# A nanobody against a neurobeachin beta-propeller protein

How does a binder hold a surface made of strands and loops, rich in serines and dotted with charged and aromatic side chains? Polar groups give up water on binding and need well-placed partners in return. That was the problem posed by this site on a neurobeachin beta-propeller domain-containing protein from Petrosaviidae.

Target sequence, possibly a single domain: MQSDYNRKDHVIIGTPFHILCGHDDVITCLFISRELDIVISGSNDATCVFHTLREGRYVRSIQHPSGCPISKLVASQHGRMVIYADNDLSLHMYSINGKYIASSESNGRLNFIELSSSGDFLVCAGDHGQIVLRSMHSLDVLQRFKESITFSSAGESSTKCKVIAYSCSIVSLKILSYVQLPEIH

Starting nanobody: QVQLVESGGSLVQPGGSLRLSCAASGRTSRIYAYGWFRQAPGKEREFVAAIIGFDGDTNYADSAKGRFTLSRDNTKNTVYLQMNSLKPDDTAVYYCAAAREVHPEWLPERMNYWGQGTQVTVSS

Backbone model:
Amino acid sequence: MQSDYNRKDHVIIGTPFHILCGHDDVITCLFISRELDIVISGSNDATCVFHTLREGRYVRSIQHPSGCPISKLVASQHGRMVIYADNDLSLHMYSINGKYIASSESNGRLNFIELSSSGDFLVCAGDHGQIVLRSMHSLDVLQRFKESITFSSAGESSTKCKVIAYSCSIVSLKILSYVQLPEIH
Amino acid sequence: QVQLVESGGSLVQPGGSLRLSCAASGRTSRIYAYGWFRQAPGKEREFVAAIIGFDGDTNYADSAKGRFTLSRDNTKNTVYLQMNSLKPDDTAVYYCAAAREVHPEWLPERMNYWGQGTQVTVSS
Repeated sequence: MQSDYNRKDHVIIGTPFHILCGHDDVITCLFISRELDIVISGSNDATCVFHTLREGRYVRSIQHPSGCPISKLVASQHGRMVIYADNDLSLHMYSINGKYIASSESNGRLNFIELSSSGDFLVCAGDHGQIVLRSMHSLDVLQRFKESITFSSAGESSTKCKVIAYSCSIVSLKILSYVQLPEIH
Repeated sequence: QVQLVESGGSLVQPGGSLRLSCAASGRTSRIYAYGWFRQAPGKEREFVAAIIGFDGDTNYADSAKGRFTLSRDNTKNTVYLQMNSLKPDDTAVYYCAAAREVHPEWLPERMNYWGQGTQVTVSS
């Protein structure tokens, strides 16, 4: 997986190819695709900004529908993207061309969102340890997974913490050894 | 607790025009889409047009494209369907609907709130 950057400090080794501008506040998340020749950045300024990867040219901006700081962003090679904001508790899907496609309530605060390797599925995980699989066509919930080990909010935490990060095509057994996921690929 | 009230349905001649209104009230801050559906006698309720409330993006069924225009007045929290070049096949009860979640398929079962409907009749 070519890495998604979710840091203000970008990793630069040697001379930068381009310096991209367009945000008025902290950059919180990034997506890069060589196939699509695109860089998408999300920010506390409640926008996502698109640049070309090779030339570093501005393409467009998307404003969060409720004006919330962008917390998380994923995008597929199929040209669909999802943004999430902690303040909104909703998922919003756009095409990479900026067209609004779908929305759904997140059913609580999400700690992670991640795409399957195919880009067809969105995996969401949040405060009560529940893992939710959603369609990248509609955001419909396809499956909910409950663990035998309960992880609760800060007031009800068990001694076993769950940090959920995985890819549906390759399940990271080191991170997900106690979470069963459907075999999709 | 969203209430939708349609108005403007009437009898018109073929080729005529009509404007439908849908006034929304209640907890509308969580509504991301408004739509118009219609149901002719003996048929299923079908999609006509929808608008995404925050950015104004519109979607039309093939039967409505070029003839119907959907618009919104955010200050009055009202959605309008301007229907031009009306045909007898447009005769139906027209329903306003609202959704808390936007889905790429505009299906009746995806809508959360419905108005009572307004009758549109196109006949000579």

All structures and changes in binding described here were predicted by computation, and none was measured. Residues are numbered sequentially along each chain, without an antibody numbering scheme. Substitutions were always in the binder, and each trial was built on and compared with the best design so far.

## CDR2 and the target's Tyr100

Trial 1 put isoleucine in place of Asp55, which only grazed the target's Tyr100. Predicted affinity fell sharply, and the variant had no reliable binding pose. So faint a contact does not explain the loss, though the aspartate may have helped shape the loop.

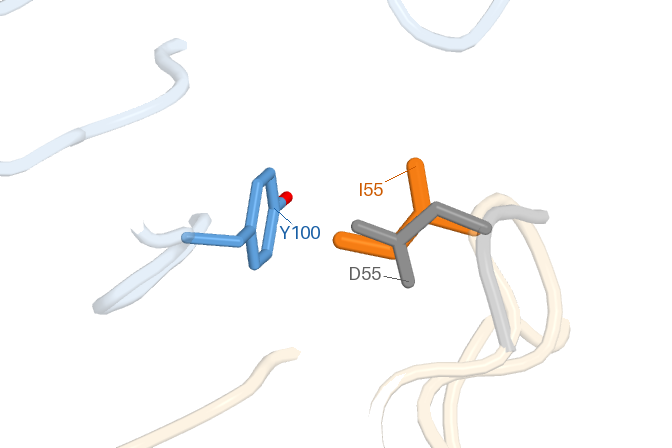
Isoleucine (orange) in place of Asp55 (gray) near the target's Tyr100 (blue), overlaid on the earlier pose. In every panel, a dashed line is a polar contact in that particular model; some don't hold up in repeat predictions, and the text doesn't count them.

Trial 2 combined tyrosine in place of Asp55 with aspartate in place of Arg110, a CDR3 residue salt-bridged to the target's Asp140. The pair ranked far lower, with no dependable pose. Reversing the charge could have turned attraction into repulsion, but the change at position 55 may have been just as costly.

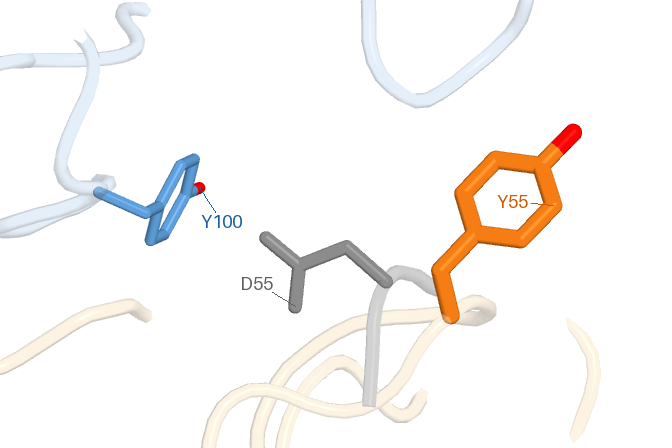
Tyrosine in place of Asp55 near the target's Tyr100, overlaid on the earlier pose.

In trial 3, tyrosine went in place of Phe54, whose ring lay against the target's Pro65 and Tyr100. Predicted affinity decreased steeply, and no clear binding mode emerged. The added hydroxyl may have lacked room or a hydrogen-bonding partner.

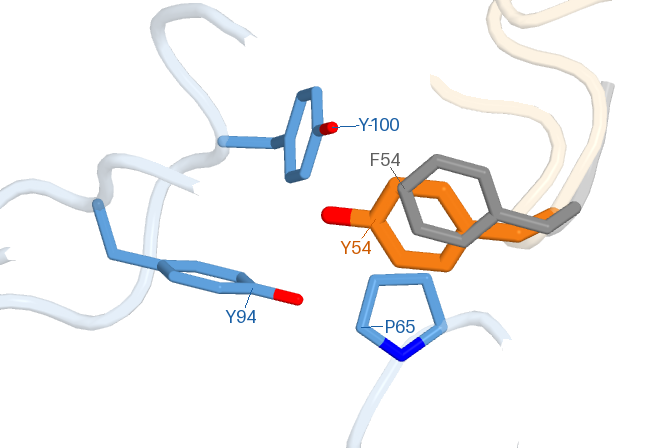
Tyrosine in place of Phe54 with the target's Pro65, Tyr94 and Tyr100, overlaid on the earlier pose.

## CDR3 and the target strand around Ser104

Trial 4 placed glycine at Glu101 and serine at His103. The glutamate had hydrogen-bonded to the target's Ser104 and the backbone of its Glu105, while the histidine touched target Ser138 and hydrogen-bonded to Asp140. This variant ranked far lower and could not be placed with confidence. Shortening both side chains probably removed polar anchors, and glycine may also have loosened the loop.

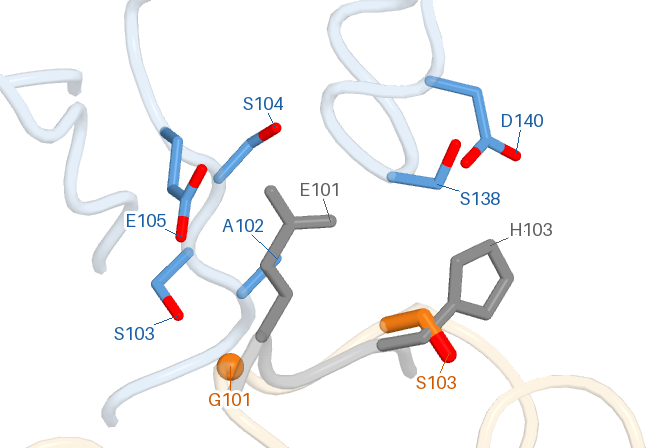
Glycine and serine in place of Glu101 and His103, overlaid on the earlier pose beside target residues including Ser104, Glu105, Ser138 and Asp140.

Trial 5 introduced phenylalanine in place of Met111, a CDR3 residue without lasting target contact. Predicted affinity rose, and Phe111 was carried forward. It made no persistent contact either, so the interface offers no direct explanation. The ring might have supported CDR3 from within the nanobody.

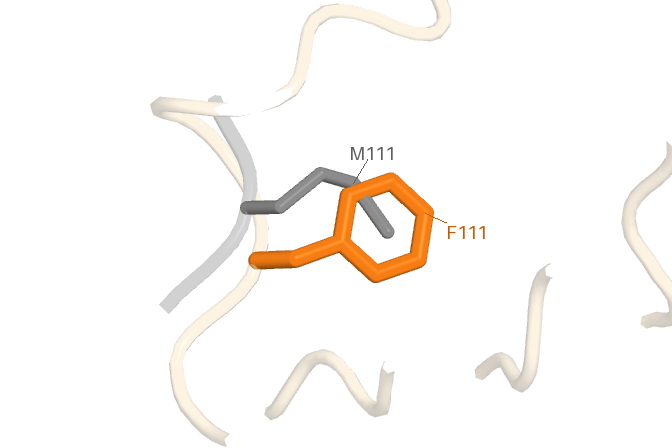
Phenylalanine in place of Met111, with no target residue close enough to draw.

Trial 6 paired tryptophan in place of Phe54, beside target Pro65 and Tyr100, with asparagine in place of Glu101, which lay along target Ser103 to Glu105. A large fall in predicted affinity followed, and the pose was uncertain. Tryptophan may have been too bulky or asparagine too short. Removing the like charge near the target's Glu105 was not enough to compensate.

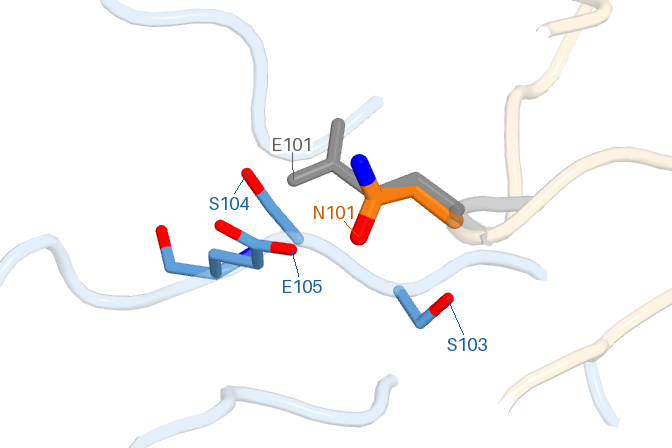
Asparagine in place of Glu101 beside the target's Ser103, Ser104 and Glu105, overlaid on the earlier pose.

## The patch around target Asp88 and the flanking loops

Trial 7 put arginine in place of Tyr32 in CDR1 and histidine in place of Phe54. The tyrosine had rested against target Pro65 and His92 and hydrogen-bonded to Ser66, while the phenylalanine met target Pro65 and Tyr100. Predicted affinity increased, and both substitutions joined Phe111 in the best design so far.

Arg32 kept the bond to target Ser66, added one to Ser90 and formed a salt bridge with Asp88. His54 preserved the old ring's contacts, suggesting that a compact ring fitted there. Elsewhere, the binder's His103 exchanged its packing on target Ser138 and its bond to Asp140 for a bond to the Ser138 backbone. The new salt bridge was a plausible source of the gain, but neither substitution was tested alone.

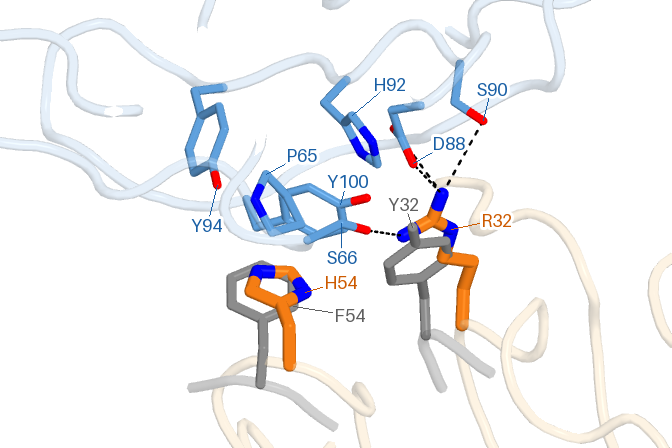
Arginine and histidine in place of Tyr32 and Phe54, with target residues including Pro65, Ser66, Asp88, Ser90 and Tyr100.

Trial 8 put tyrosines in place of Arg30 and Arg110. Arg30, in CDR1, had formed salt bridges with target Asp88 and Glu105 and a hydrogen bond with Ser90, while Arg110 paired with target Asp140. The design ranked far lower and lacked a credible pose. Neutral rings cannot form salt bridges, which probably mattered at one or both positions.

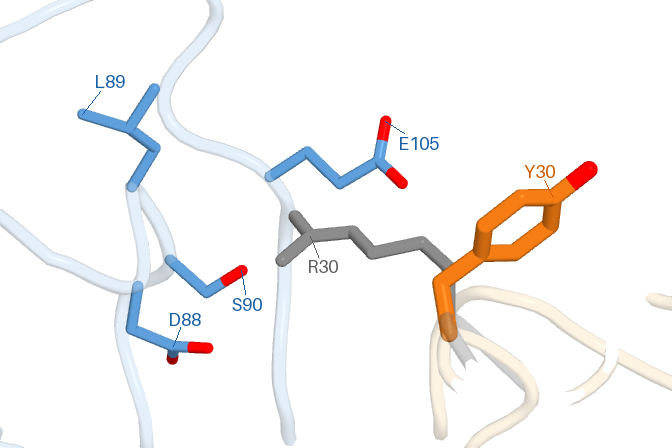
Tyrosine in place of Arg30 near the target's Asp88, Leu89, Ser90 and Glu105, overlaid on the earlier pose.

In trial 9, glutamine took the place of Pro104, which sat against the target's Ser138 from CDR3. Predicted affinity decreased. Gln104 instead touched target Ile101 and bonded to its backbone, and the binder's His103 regained target Asp140. However, Arg32 lost its bond to target Ser90, and the binder's Asp57 lost a salt bridge to target Lys99. These distant changes suggest that proline's rigidity had helped position the binder.

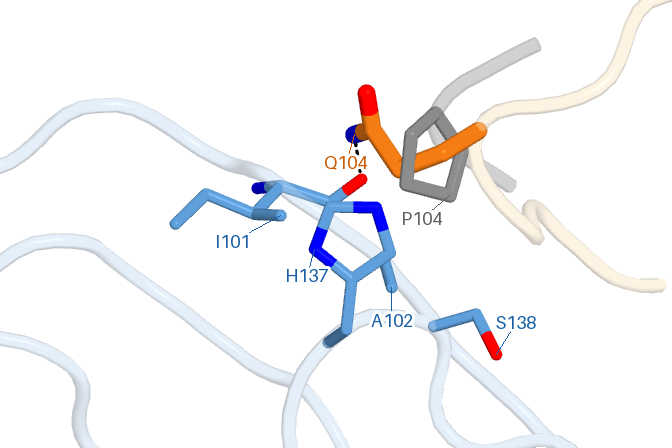
Glutamine in place of Pro104, with the target's Ile101, Ala102, His137 and Ser138.

Trial 10 set aspartate in place of Arg30, the partner of target Asp88, Ser90 and Glu105, and tyrosine in place of Arg100, which also bridged to target Glu105. Predicted affinity fell a long way, leaving no trustworthy pose. Together the substitutions stripped positive charge from an acidic patch and added a negative one, a likely source of repulsion.

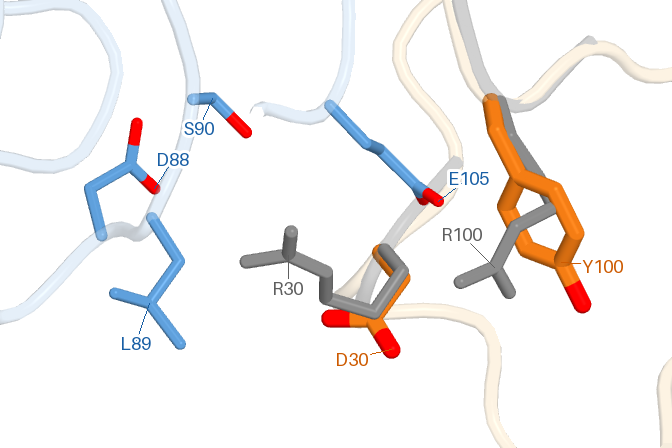
Aspartate and tyrosine in place of Arg30 and Arg100 near the target's Asp88, Leu89, Ser90 and Glu105, overlaid on the earlier pose.

Trial 11 used lysine in place of Arg32, which engaged target Ser66, Asp88 and Ser90, and isoleucine in place of Val102. The valine had nestled against target Tyr100 and Ala102 while its backbone paired with that of target Ser103. The combination ranked far lower. Ile102 retained those contacts, whereas Lys32 merely brushed target His92 and Ser103. This pointed toward the loss of arginine's branched hydrogen-bonding group, although a cost from isoleucine could not be excluded.

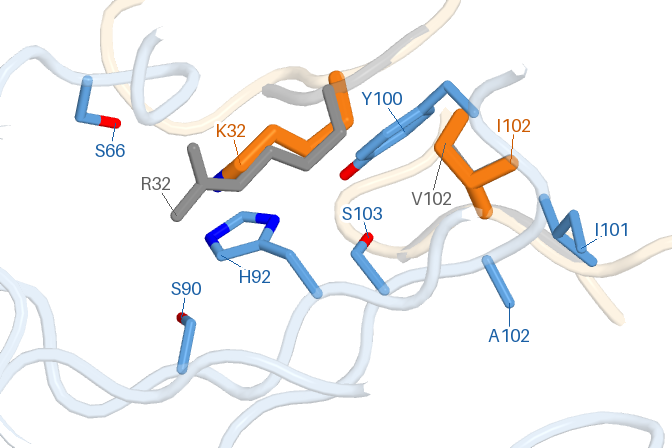
Lysine and isoleucine in place of Arg32 and Val102, with target residues including Ser66, Ser90, His92, Tyr100, Ala102 and Ser103.

Trial 12 placed leucine alone at Arg32, again the partner of target Ser66, Asp88 and Ser90. Predicted affinity fell. Leu32 made only glancing contact with target His92, Tyr100 and Ser103. Like lysine, it failed to reproduce the polar network, suggesting that both the reach and the shape of arginine counted.

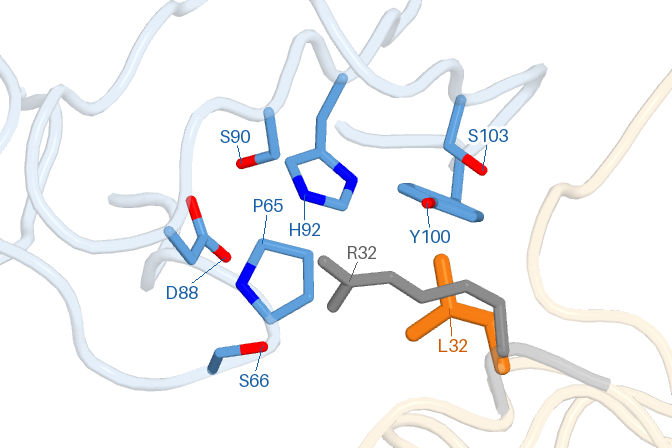
Leucine in place of Arg32, with target residues including Ser66, Asp88, Ser90, His92, Tyr100 and Ser103.

## CDR3 between the strand and the Ser138 loop

Trial 13 put lysine in place of His103, which by then hydrogen-bonded only to the backbone of target Ser138. The variant ranked higher, and Lys103 was kept. It bonded to the backbones of target Ser103 and Ser138, lay against Ser138 and formed a salt bridge with Asp140. The binder's Pro104 and Glu105 also gained contact with target His137. A long, flexible, positive side chain seemed well suited to linking the strand with this loop.

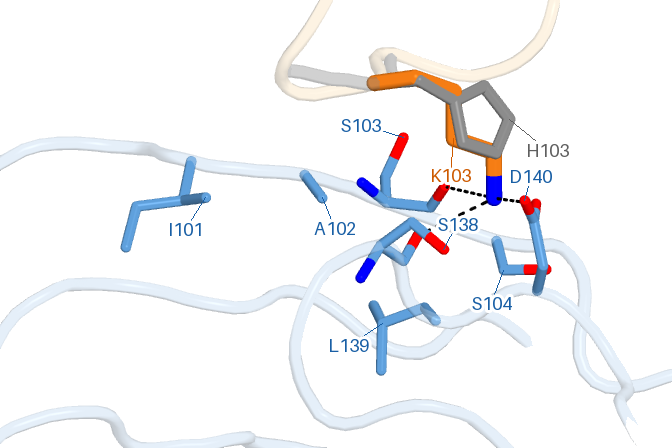
Lysine in place of His103, with target residues including Ser103, Ser138 and Asp140.

In trial 14, leucine replaced Val102, the residue against target Tyr100 and Ala102 whose backbone paired with Ser103. Predicted affinity decreased greatly, and no settled pose was found. Valine and isoleucine both branch next to the backbone and favor an extended conformation, which may explain why they held this pairing and leucine did not.

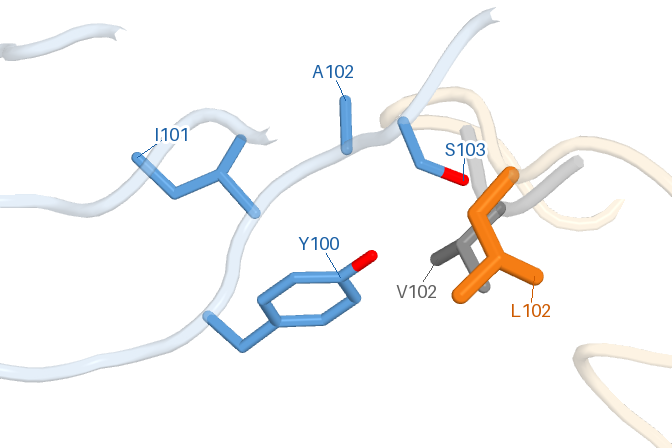
Leucine in place of Val102 beside the target's Tyr100 to Ser103, overlaid on the earlier pose.

Trial 15 tried valine in place of Glu101, still hydrogen-bonded to target Ser104 and the backbone of target Glu105. It ranked far lower, without a convincing pose. Valine's side chain cannot make these bonds. Together with the glycine and asparagine variants, this suggested a need for a long polar side chain, despite the like charge nearby.

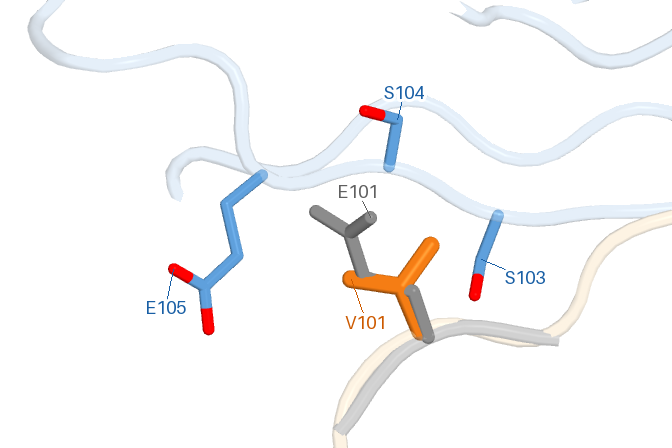
Valine in place of Glu101 beside the target's Ser103, Ser104 and Glu105, overlaid on the earlier pose.

## What the target wants from a binder

The best design overall came from trial 13 and carried Arg32, His54, Lys103 and Phe111. It ranked far higher than the starting nanobody, with a confidently predicted interface.

Final nanobody: QVQLVESGGSLVQPGGSLRLSCAASGRTSRIRAYGWFRQAPGKEREFVAAIIGHDGDTNYADSAKGRFTLSRDNTKNTVYLQMNSLKPDDTAVYYCAAAREVKPEWLPERFNYWGQGTQVTVSS

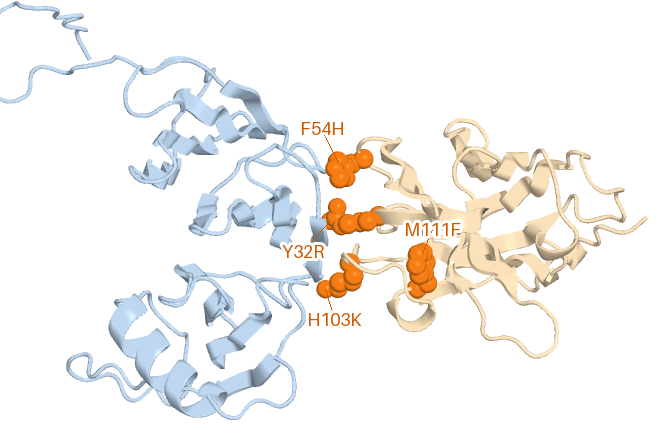
The final complex, with the target pale blue, the binder pale orange and side chains that differ from the start as orange spheres.

The predictions favor positive side chains facing the target's acids. In the binder, that means Arg32 for Asp88 and the nearby serines, Arg30 and Arg100 for Glu105, and Lys103 and Arg110 for Asp140. The evidence for Arg30, Arg100 and Arg110 came only from paired substitutions.

Along the target strand, they favor the binder's Glu101 for hydrogen bonding, Val102 for backbone pairing and a rigid Pro104, with Phe111 away from the contact surface. In CDR2, they favor Ile52 and a compact ring at position 54 against target Tyr100, an aspartate retained at 55, and Asp57 opposite target Lys99.

The changes to avoid, by these predictions, are removing or reversing the positive charges, exchanging Arg32 for lysine or leucine, enlarging the ring at 54, shortening Glu101 and putting leucine at 102.